Interviewer: The target is single-stranded DNA-binding protein: MNNVVLIGRLTKDPELRYIPQSETAVANFTLAVDRPLAKEKTADFIRIVAFGKTAELCERFLVKGRLVGVQGRIQTGSFKAQSGETKYTTEVYADRVEFLEWGDKGGSDNEERKTKPSQMIPEGFQALEDDDDIPF

The starting minibinder is: SPAMVARIRSFERMMDAVYAQVMRELDGKEPKSDEERAYIQAQKNANRRQYAYNKVILARALKPAQ

A model of the two together, with the target as the first chain:
């Protein structure tokens, strides 16, 4: 079994790119996942990759510091740096990304935000009735 | 919104199912040494703590801020 469930906050805004030829969207971001009983406040920093519609929604609605839940799979890889050194990667390929934090209340009170991407309610996220509801 | 609550509850059900499966697999292991036994117990404890913490986060996400 290869299944990972994480809850954490983004360390930076997501980075969106598209795979050549297929034009599949790919979003990359890092989650800070707290260790609840660590002697000091400690977090693990876990790279997340999302694809397709999920990737586009992540770029549209997520920003640094946003609280999310991720369910996905661990994916390892390697590549050769220009130095000739082999670099190893460990990432979580997201099957689900759920927004766990409501709109931005940090000094903005704007009713028009209901329909805009900066509103932290993910209405656009749920407009398609996508297939992540079906398994349950 | 009702749709957001439904998605968070769906994620919670997935998280609960994954936790239950991980714990069943760890419970089913037969350690071959004291070191392996301690490692398995450490993994069970870490999973319980993280799961409990995540349940609190999800509960807060389902409630309006006060």
């Amino acid at each position: 079994m290869n299944n990972v469930v994480l809850i954490g906050r983004l360390t930076k805004d997501p980075e969106l790119r598209y795979i050549p030829q297929s034009e599949t969207a790919v979003a990359n971001f890092t989650l800070a996942v707290d260790r609840p009983l660590a002697k000091e406040k400690t977090a693990d920093f876990i790279r997340i990759v999302a694809f397709g519609k999920t990737a586009e929604l992540c770029e549209r609605f997520l920003v640094k510091g946003r609280l999310v839940g991720v369910q996905g799979r661990i994916q390892t890889g390697s590549f050769k740096a220009q130095s000739g050194e082999t670099k190893y990667t460990t990432e979580v390929y997201a099957d689900r990304v759920e927004f766990l934090e409501w709109g931005d209340k940090g000094g903005s009170d704007n009713e028009e935000r209901k329909t805009k991407p900066s509103q932290m309610i993910p209405e656009g996220f749920q407009a398609l009735e996508d297939d992540d509801d079906i398994p349950f | 919104s009702p749709a957001m609550v439904a998605r968070i509850r769906s994620f919670e059900r997935m998280m609960d199912a994954v936790y239950a499966q991980v714990m069943r697999e760890l419970d089913g292991k037969e350690p071959k040494s004291d070191e392996e036994r301690a490692y398995i117990q450490a993994q069970k404890n870490a999973n319980r703590r993280q799961y409990a913490y995540n349940k609190v986060i999800l509960a807060r996400a389902l409630k309006p801020a006060q």

Designer: Every structure and binding outcome discussed here is computed, not measured.

Interviewer: The first round makes Y53F in the binder. Is predicted binding stronger or weaker?

Designer: Weaker. Y53, on binder helix 2, rests against target D34 and P36 and hydrogen-bonds to D34. Phenylalanine keeps the packing but lacks the hydroxyl for that bond, which probably explains the decline. Binder R7 also loses its packing against target E98. The starting design remains the parent, the design we build on.

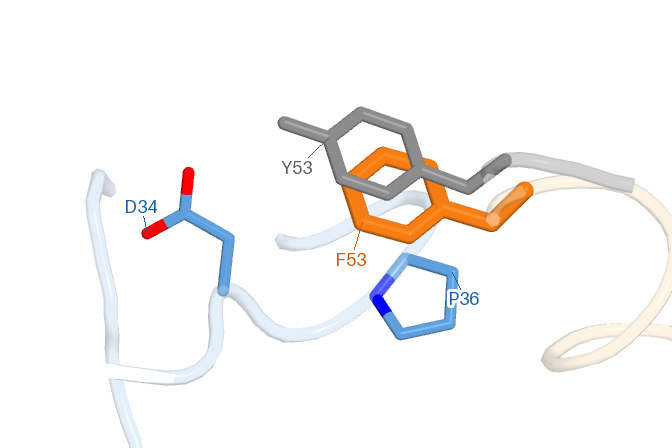
Y53F beside target D34 and P36, with the old side chain gray, the new one orange and target residues blue. Throughout, dashed lines are the polar contacts of just the one model drawn; the discussion ignores those that don't recur across predictions.

Interviewer: Does M4S compromise recognition of the target?

Designer: No, predicted recognition is about the same. M4, on helix 1, lies against target W102 and I121, while serine makes no lasting contact. That packing seems dispensable here, but with no gain, the parent stays.

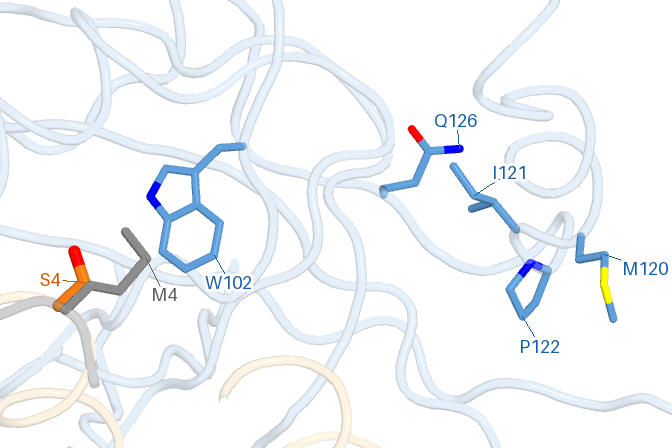
M4S with target W102, I121 and P122.

Interviewer: Would F11W with E25R bind better or worse than the parent?

Designer: Far worse, by prediction. On helix 1, F11 nestles among target V5, I7, G69, V70 and E98, while E25 only grazes target M1. The variant cannot be placed reliably. Tryptophan may be too bulky for that site, though the two mutations aren't separated.

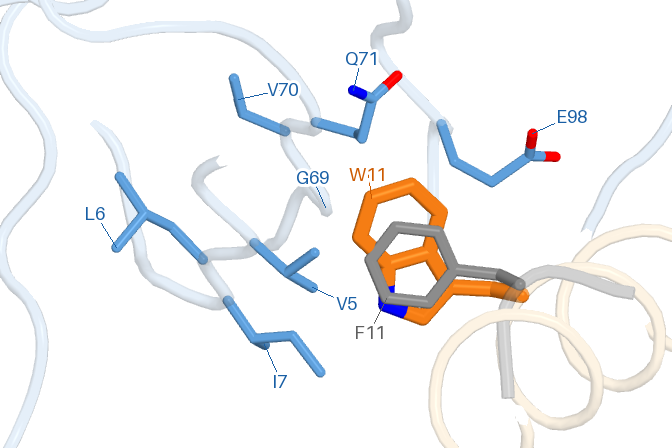
F11W among target V5, I7, G69, V70 and E98.

Interviewer: Does Q50F damage the interface?

Designer: Yes, binding is expected to suffer badly. Q50, on helix 2, hydrogen-bonds to the backbone of target D34 and touches target P36. With phenylalanine, no convincing complex emerges. A ring cannot supply that bond and may also crowd the site.

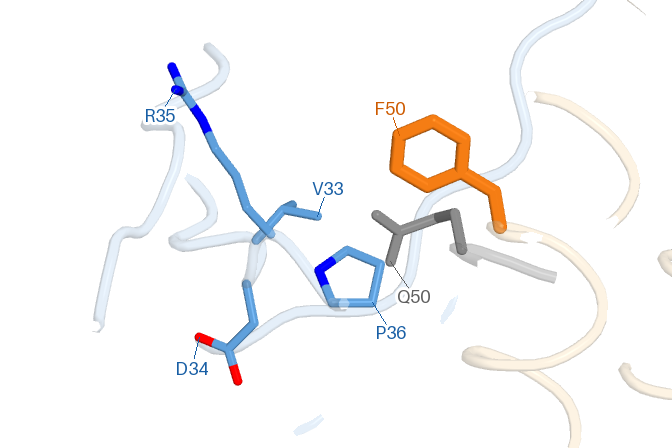
Q50F beside target V33, D34, R35 and P36.

Interviewer: Compared with the parent, does A3Y with I57L improve binding?

Designer: Yes, predicted binding improves. Neither alanine nor tyrosine at binder position 3 holds a steady contact in these models. On helix 2, L57 keeps isoleucine's contact with target I7 but drops target L67. The contacts don't explain the gain, and neither mutation can take sole credit. Both enter the new parent.

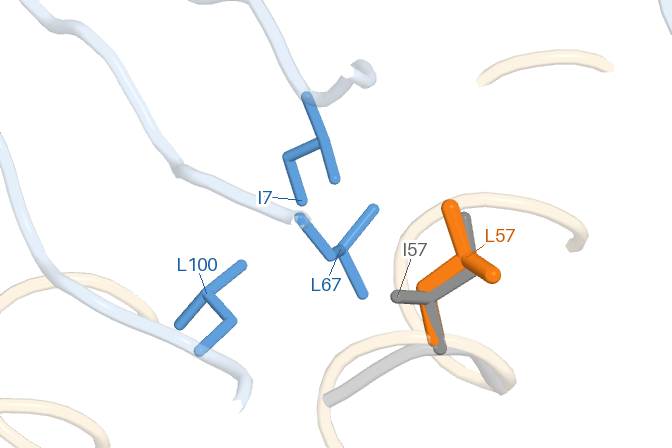
I57L with target I7, L67 and L100.

Interviewer: What does V22T do to the strength of the complex?

Designer: Nothing notable in the prediction. Threonine swaps a methyl for a hydroxyl at this helix 1 position, but neither residue steadily engages the target. The parent keeps valine.

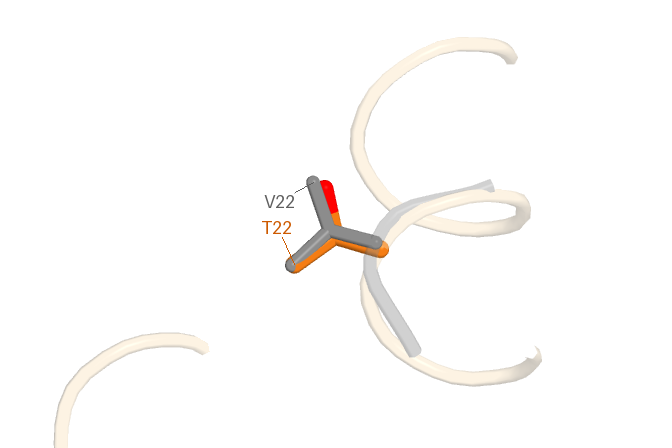
V22T, with the old binder laid onto the new pose and no target residue close enough to draw.

Interviewer: Which word fits binding with P64E, stronger or weaker?

Designer: Stronger, as modelled. Neither residue, near the end of helix 2, has a stable target contact, but the binder shifts and its M4 gains packing against target I121 relative to the parent. Proline disrupts helical hydrogen bonding, so replacing it may let the helix settle better. P64E is carried forward.

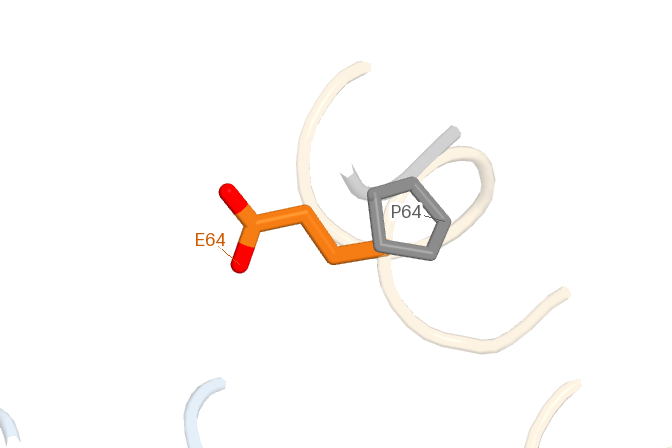
P64E, with the old binder laid onto the new pose and no target residue within drawing range.

Interviewer: Does Y3V compromise recognition?

Designer: No, computed recognition is essentially unaffected. In the current parent, Y3 on helix 1 touches target I121 and Q126 and hydrogen-bonds to the backbone of target F125. Valine gives all that up, suggesting these contacts add little. The parent retains tyrosine.

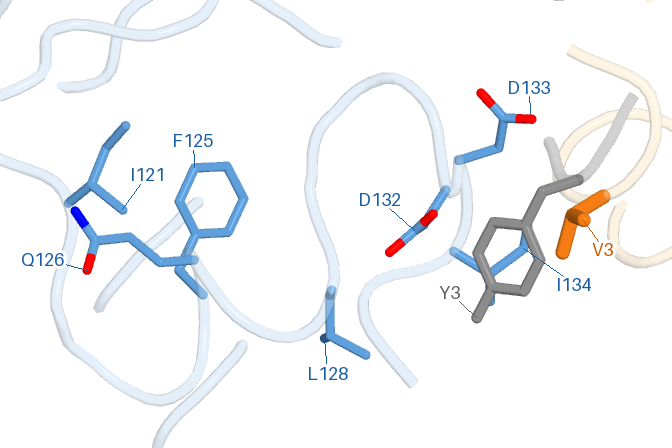
Y3V near target I121, F125 and Q126.

Interviewer: Would F11L with R49M bind better or worse than the parent?

Designer: Much worse, the prediction says. On helix 2, M49 touches target L37 just as arginine does. L11, however, keeps only target G69 and E98, losing V5, I7, V70 and R96, and binder M14 and V18 both come away from target V5. I suspect leucine underfills the ring's site, though R49M may contribute.

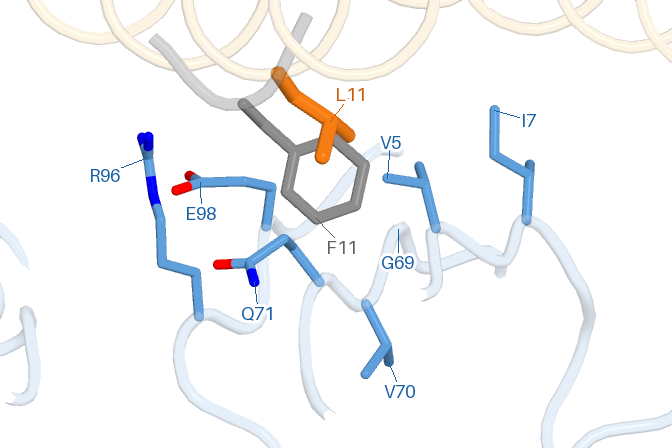
F11L among target V5, I7, G69, V70, R96 and E98.

Interviewer: Do I8K and A61V together damage the interface?

Designer: Yes, modelled binding suffers. I8, on helix 1, meets target L100 and W102, whereas lysine keeps only L100. On helix 2, both A61 and V61 touch target L100. Binder Y3 also loses target Q126, and binder M4 loses target I121. A charge may suit this greasy patch poorly, or the branched valine may crowd it.

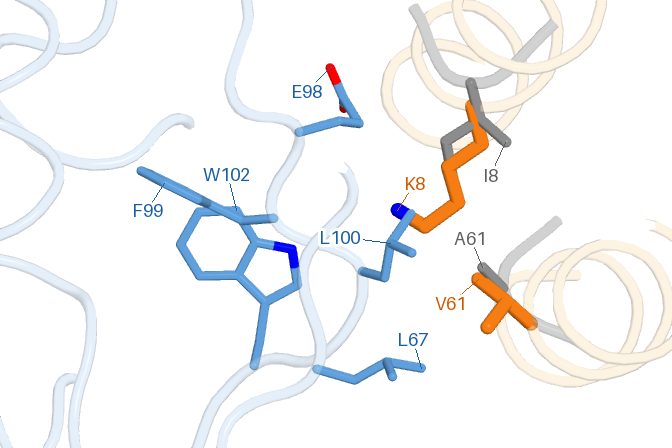
I8K and A61V with target L67, L100 and W102.

Interviewer: Does V18N with A61L improve on the parent?

Designer: No, predicted binding declines sharply. N18, on helix 1, keeps valine's contact with target V5 and adds a hydrogen bond to target N3. L61 reaches target L67 as well as L100. But the binder shifts, and its Y3, M4 and R7 lose their packing against target Q126, I121 and E98, respectively. The local gains seem to cost the overall fit.

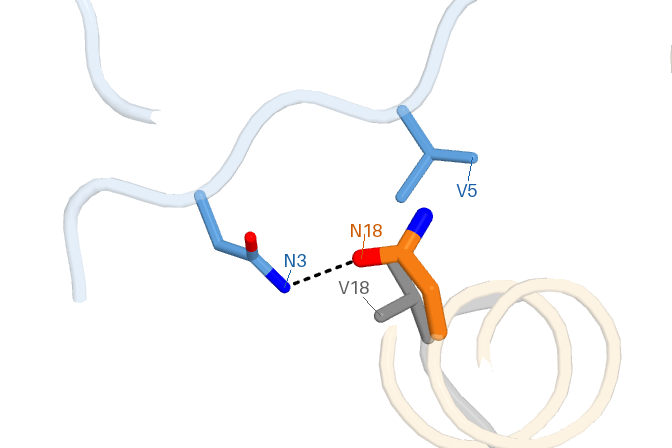
V18N beside target N3 and V5.

Interviewer: What do L58S and A61H do to the strength of the complex?

Designer: They are predicted to weaken it greatly. L58, on helix 2, bridges target I7 and L100, while serine merely brushes I7. Histidine trades alanine's contact with target L100 for I7 and L67, and the binder sits differently. Lost hydrophobic packing and added bulk could both be responsible.

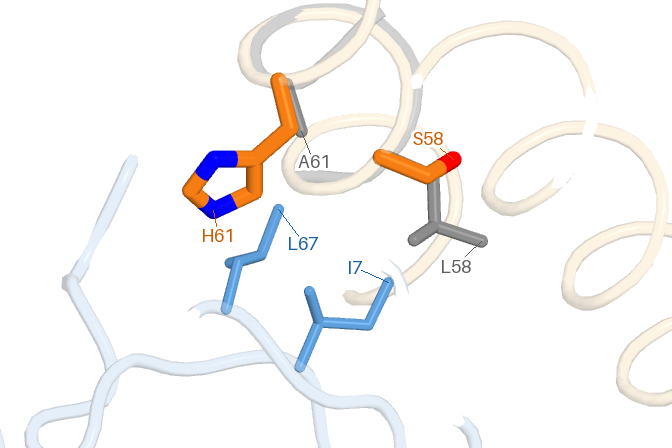
L58S and A61H near target I7 and L67, with the old binder laid onto the new pose.

Interviewer: Is binding stronger or weaker with F11Q?

Designer: Far weaker, as computed. The parent's ring covers a largely nonpolar surface around target V5, I7 and G69, and with glutamine the binder finds no dependable placement. This round isolates position 11, and suggests a flexible polar amide cannot replace that broad hydrophobic face.

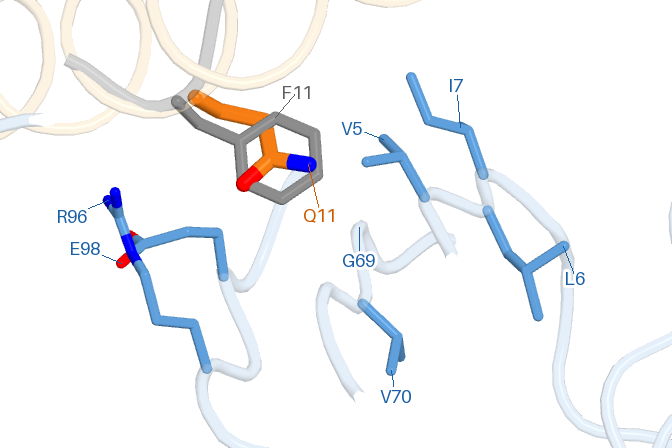
F11Q among target V5, I7, G69 and V70, with the variant laid onto the parent's pose.

Interviewer: Does N54I compromise recognition?

Designer: Yes, severely, according to the prediction. N54, on helix 2, sits against target I7, and the variant has no trustworthy bound arrangement. Isoleucine might seem a natural partner for a hydrophobic neighbour, but its branching near the backbone may not fit. The contacts alone don't settle why.

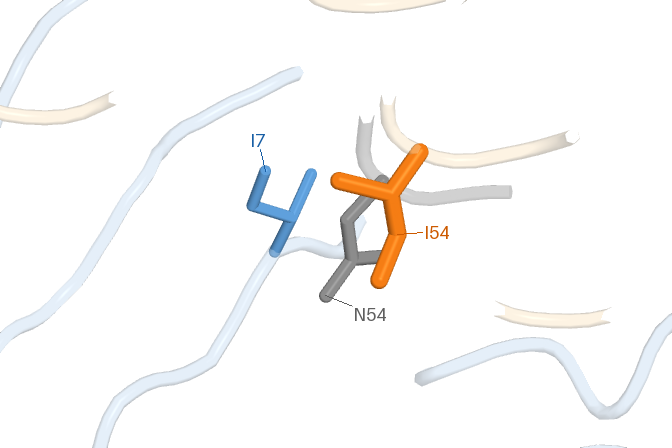
N54I beside target I7.

Interviewer: Would F11N with Q21L bind better or worse than the parent?

Designer: It is expected to bind far worse. Q21, on helix 1, only skims target M1, whereas F11 is extensively packed, and the variant yields no credible complex. Given F11Q, losing the ring is the likelier cause, although this pair doesn't prove it.

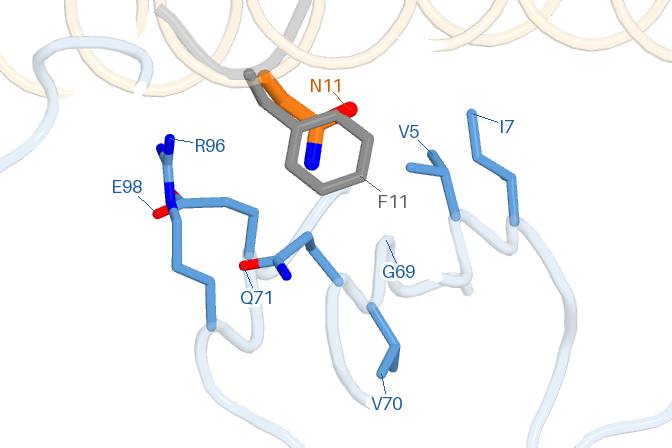
F11N among target V5, I7, G69 and V70, with the variant laid onto the parent's pose.

Interviewer: Does N54H with L57F damage the interface?

Designer: Yes, predicted binding suffers heavily. Binder N54 and L57, a helical turn apart, both lean on target I7. With two rings there, the binder's position becomes uncertain. Crowding is plausible, but I can't assign it to either mutation.

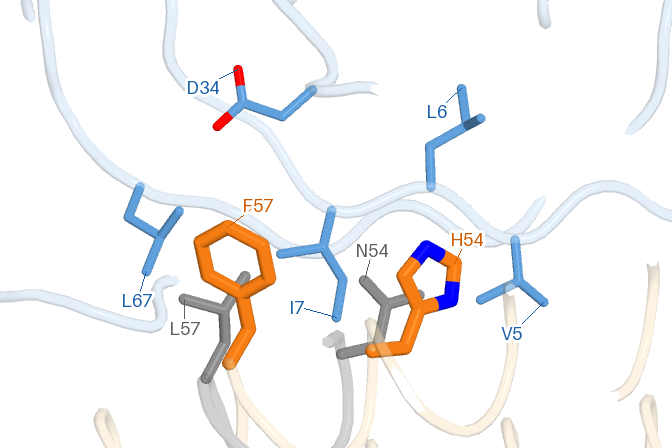
N54H and L57F with target I7, D34 and L67.

Interviewer: Does R13D improve binding over the parent?

Designer: No, computed binding is on a par. Neither side chain at this helix 1 position keeps hold of the target, which may be why reversing the charge is tolerated. The parent is unchanged.

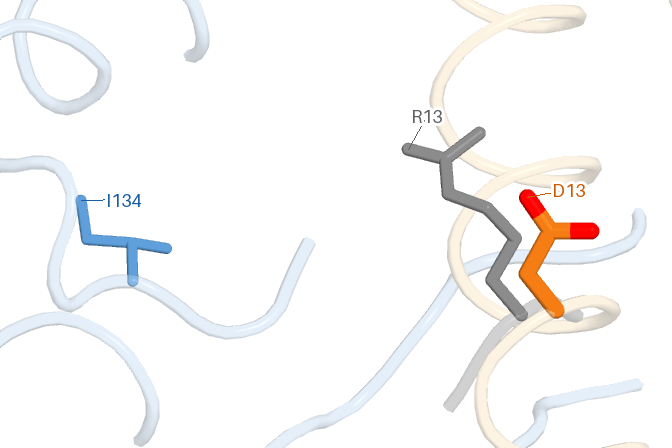
R13D with target I134.

Interviewer: What do V18Q and E25M do to the complex's strength?

Designer: They weaken it in the model. Q18 still touches target V5, but M25 loses glutamate's faint contact with target M1, and binder Y3 loses target Q126. As with V18N, a polar amide may suit target V5 less well than valine, though neither mutation appears alone.

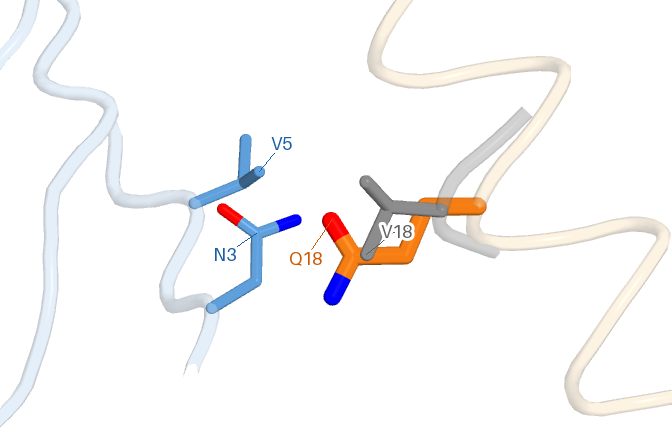
V18Q beside target N3 and V5.

Interviewer: Which design comes out best overall?

Designer: The one carrying A3Y, I57L and P64E, with a confidently modelled interface and far better predicted binding than the start. Its sequence is: SPYMVARIRSFERMMDAVYAQVMRELDGKEPKSDEERAYIQAQKNANRRQYAYNKVLLARALKEAQ

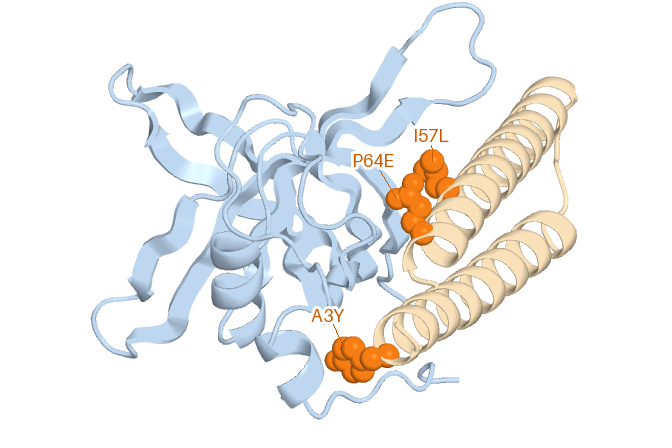
The final complex, with the target pale blue, the binder pale orange and the A3Y, I57L and P64E side chains as orange spheres.

Interviewer: So what does this target want from a binder?

Designer: The predictions favor a closely fitted hydrophobic face with hydrogen bonds alongside. Binder F11 covers the target's strand surface around V5, I7 and G69. Binder Q50 and Y53 supply an amide and a hydroxyl to bond with target D34, and binder N54 is preferred over isoleucine against target I7. Single mutations support each of these.

Paired mutations suggest, less firmly, keeping nonpolar I8, V18 and L58 and a small A61 on the binder, facing target V5, I7, L100 and W102. Binder positions 3, 4, 13 and 22 tolerate the substitutions tried, and glutamate is favored over proline at 64.

The predictions argue against replacing binder F11, removing the hydrogen bonds to target D34, putting polar groups in place of the hydrophobic packing, or adding bulk around binder positions 54, 57 and 61.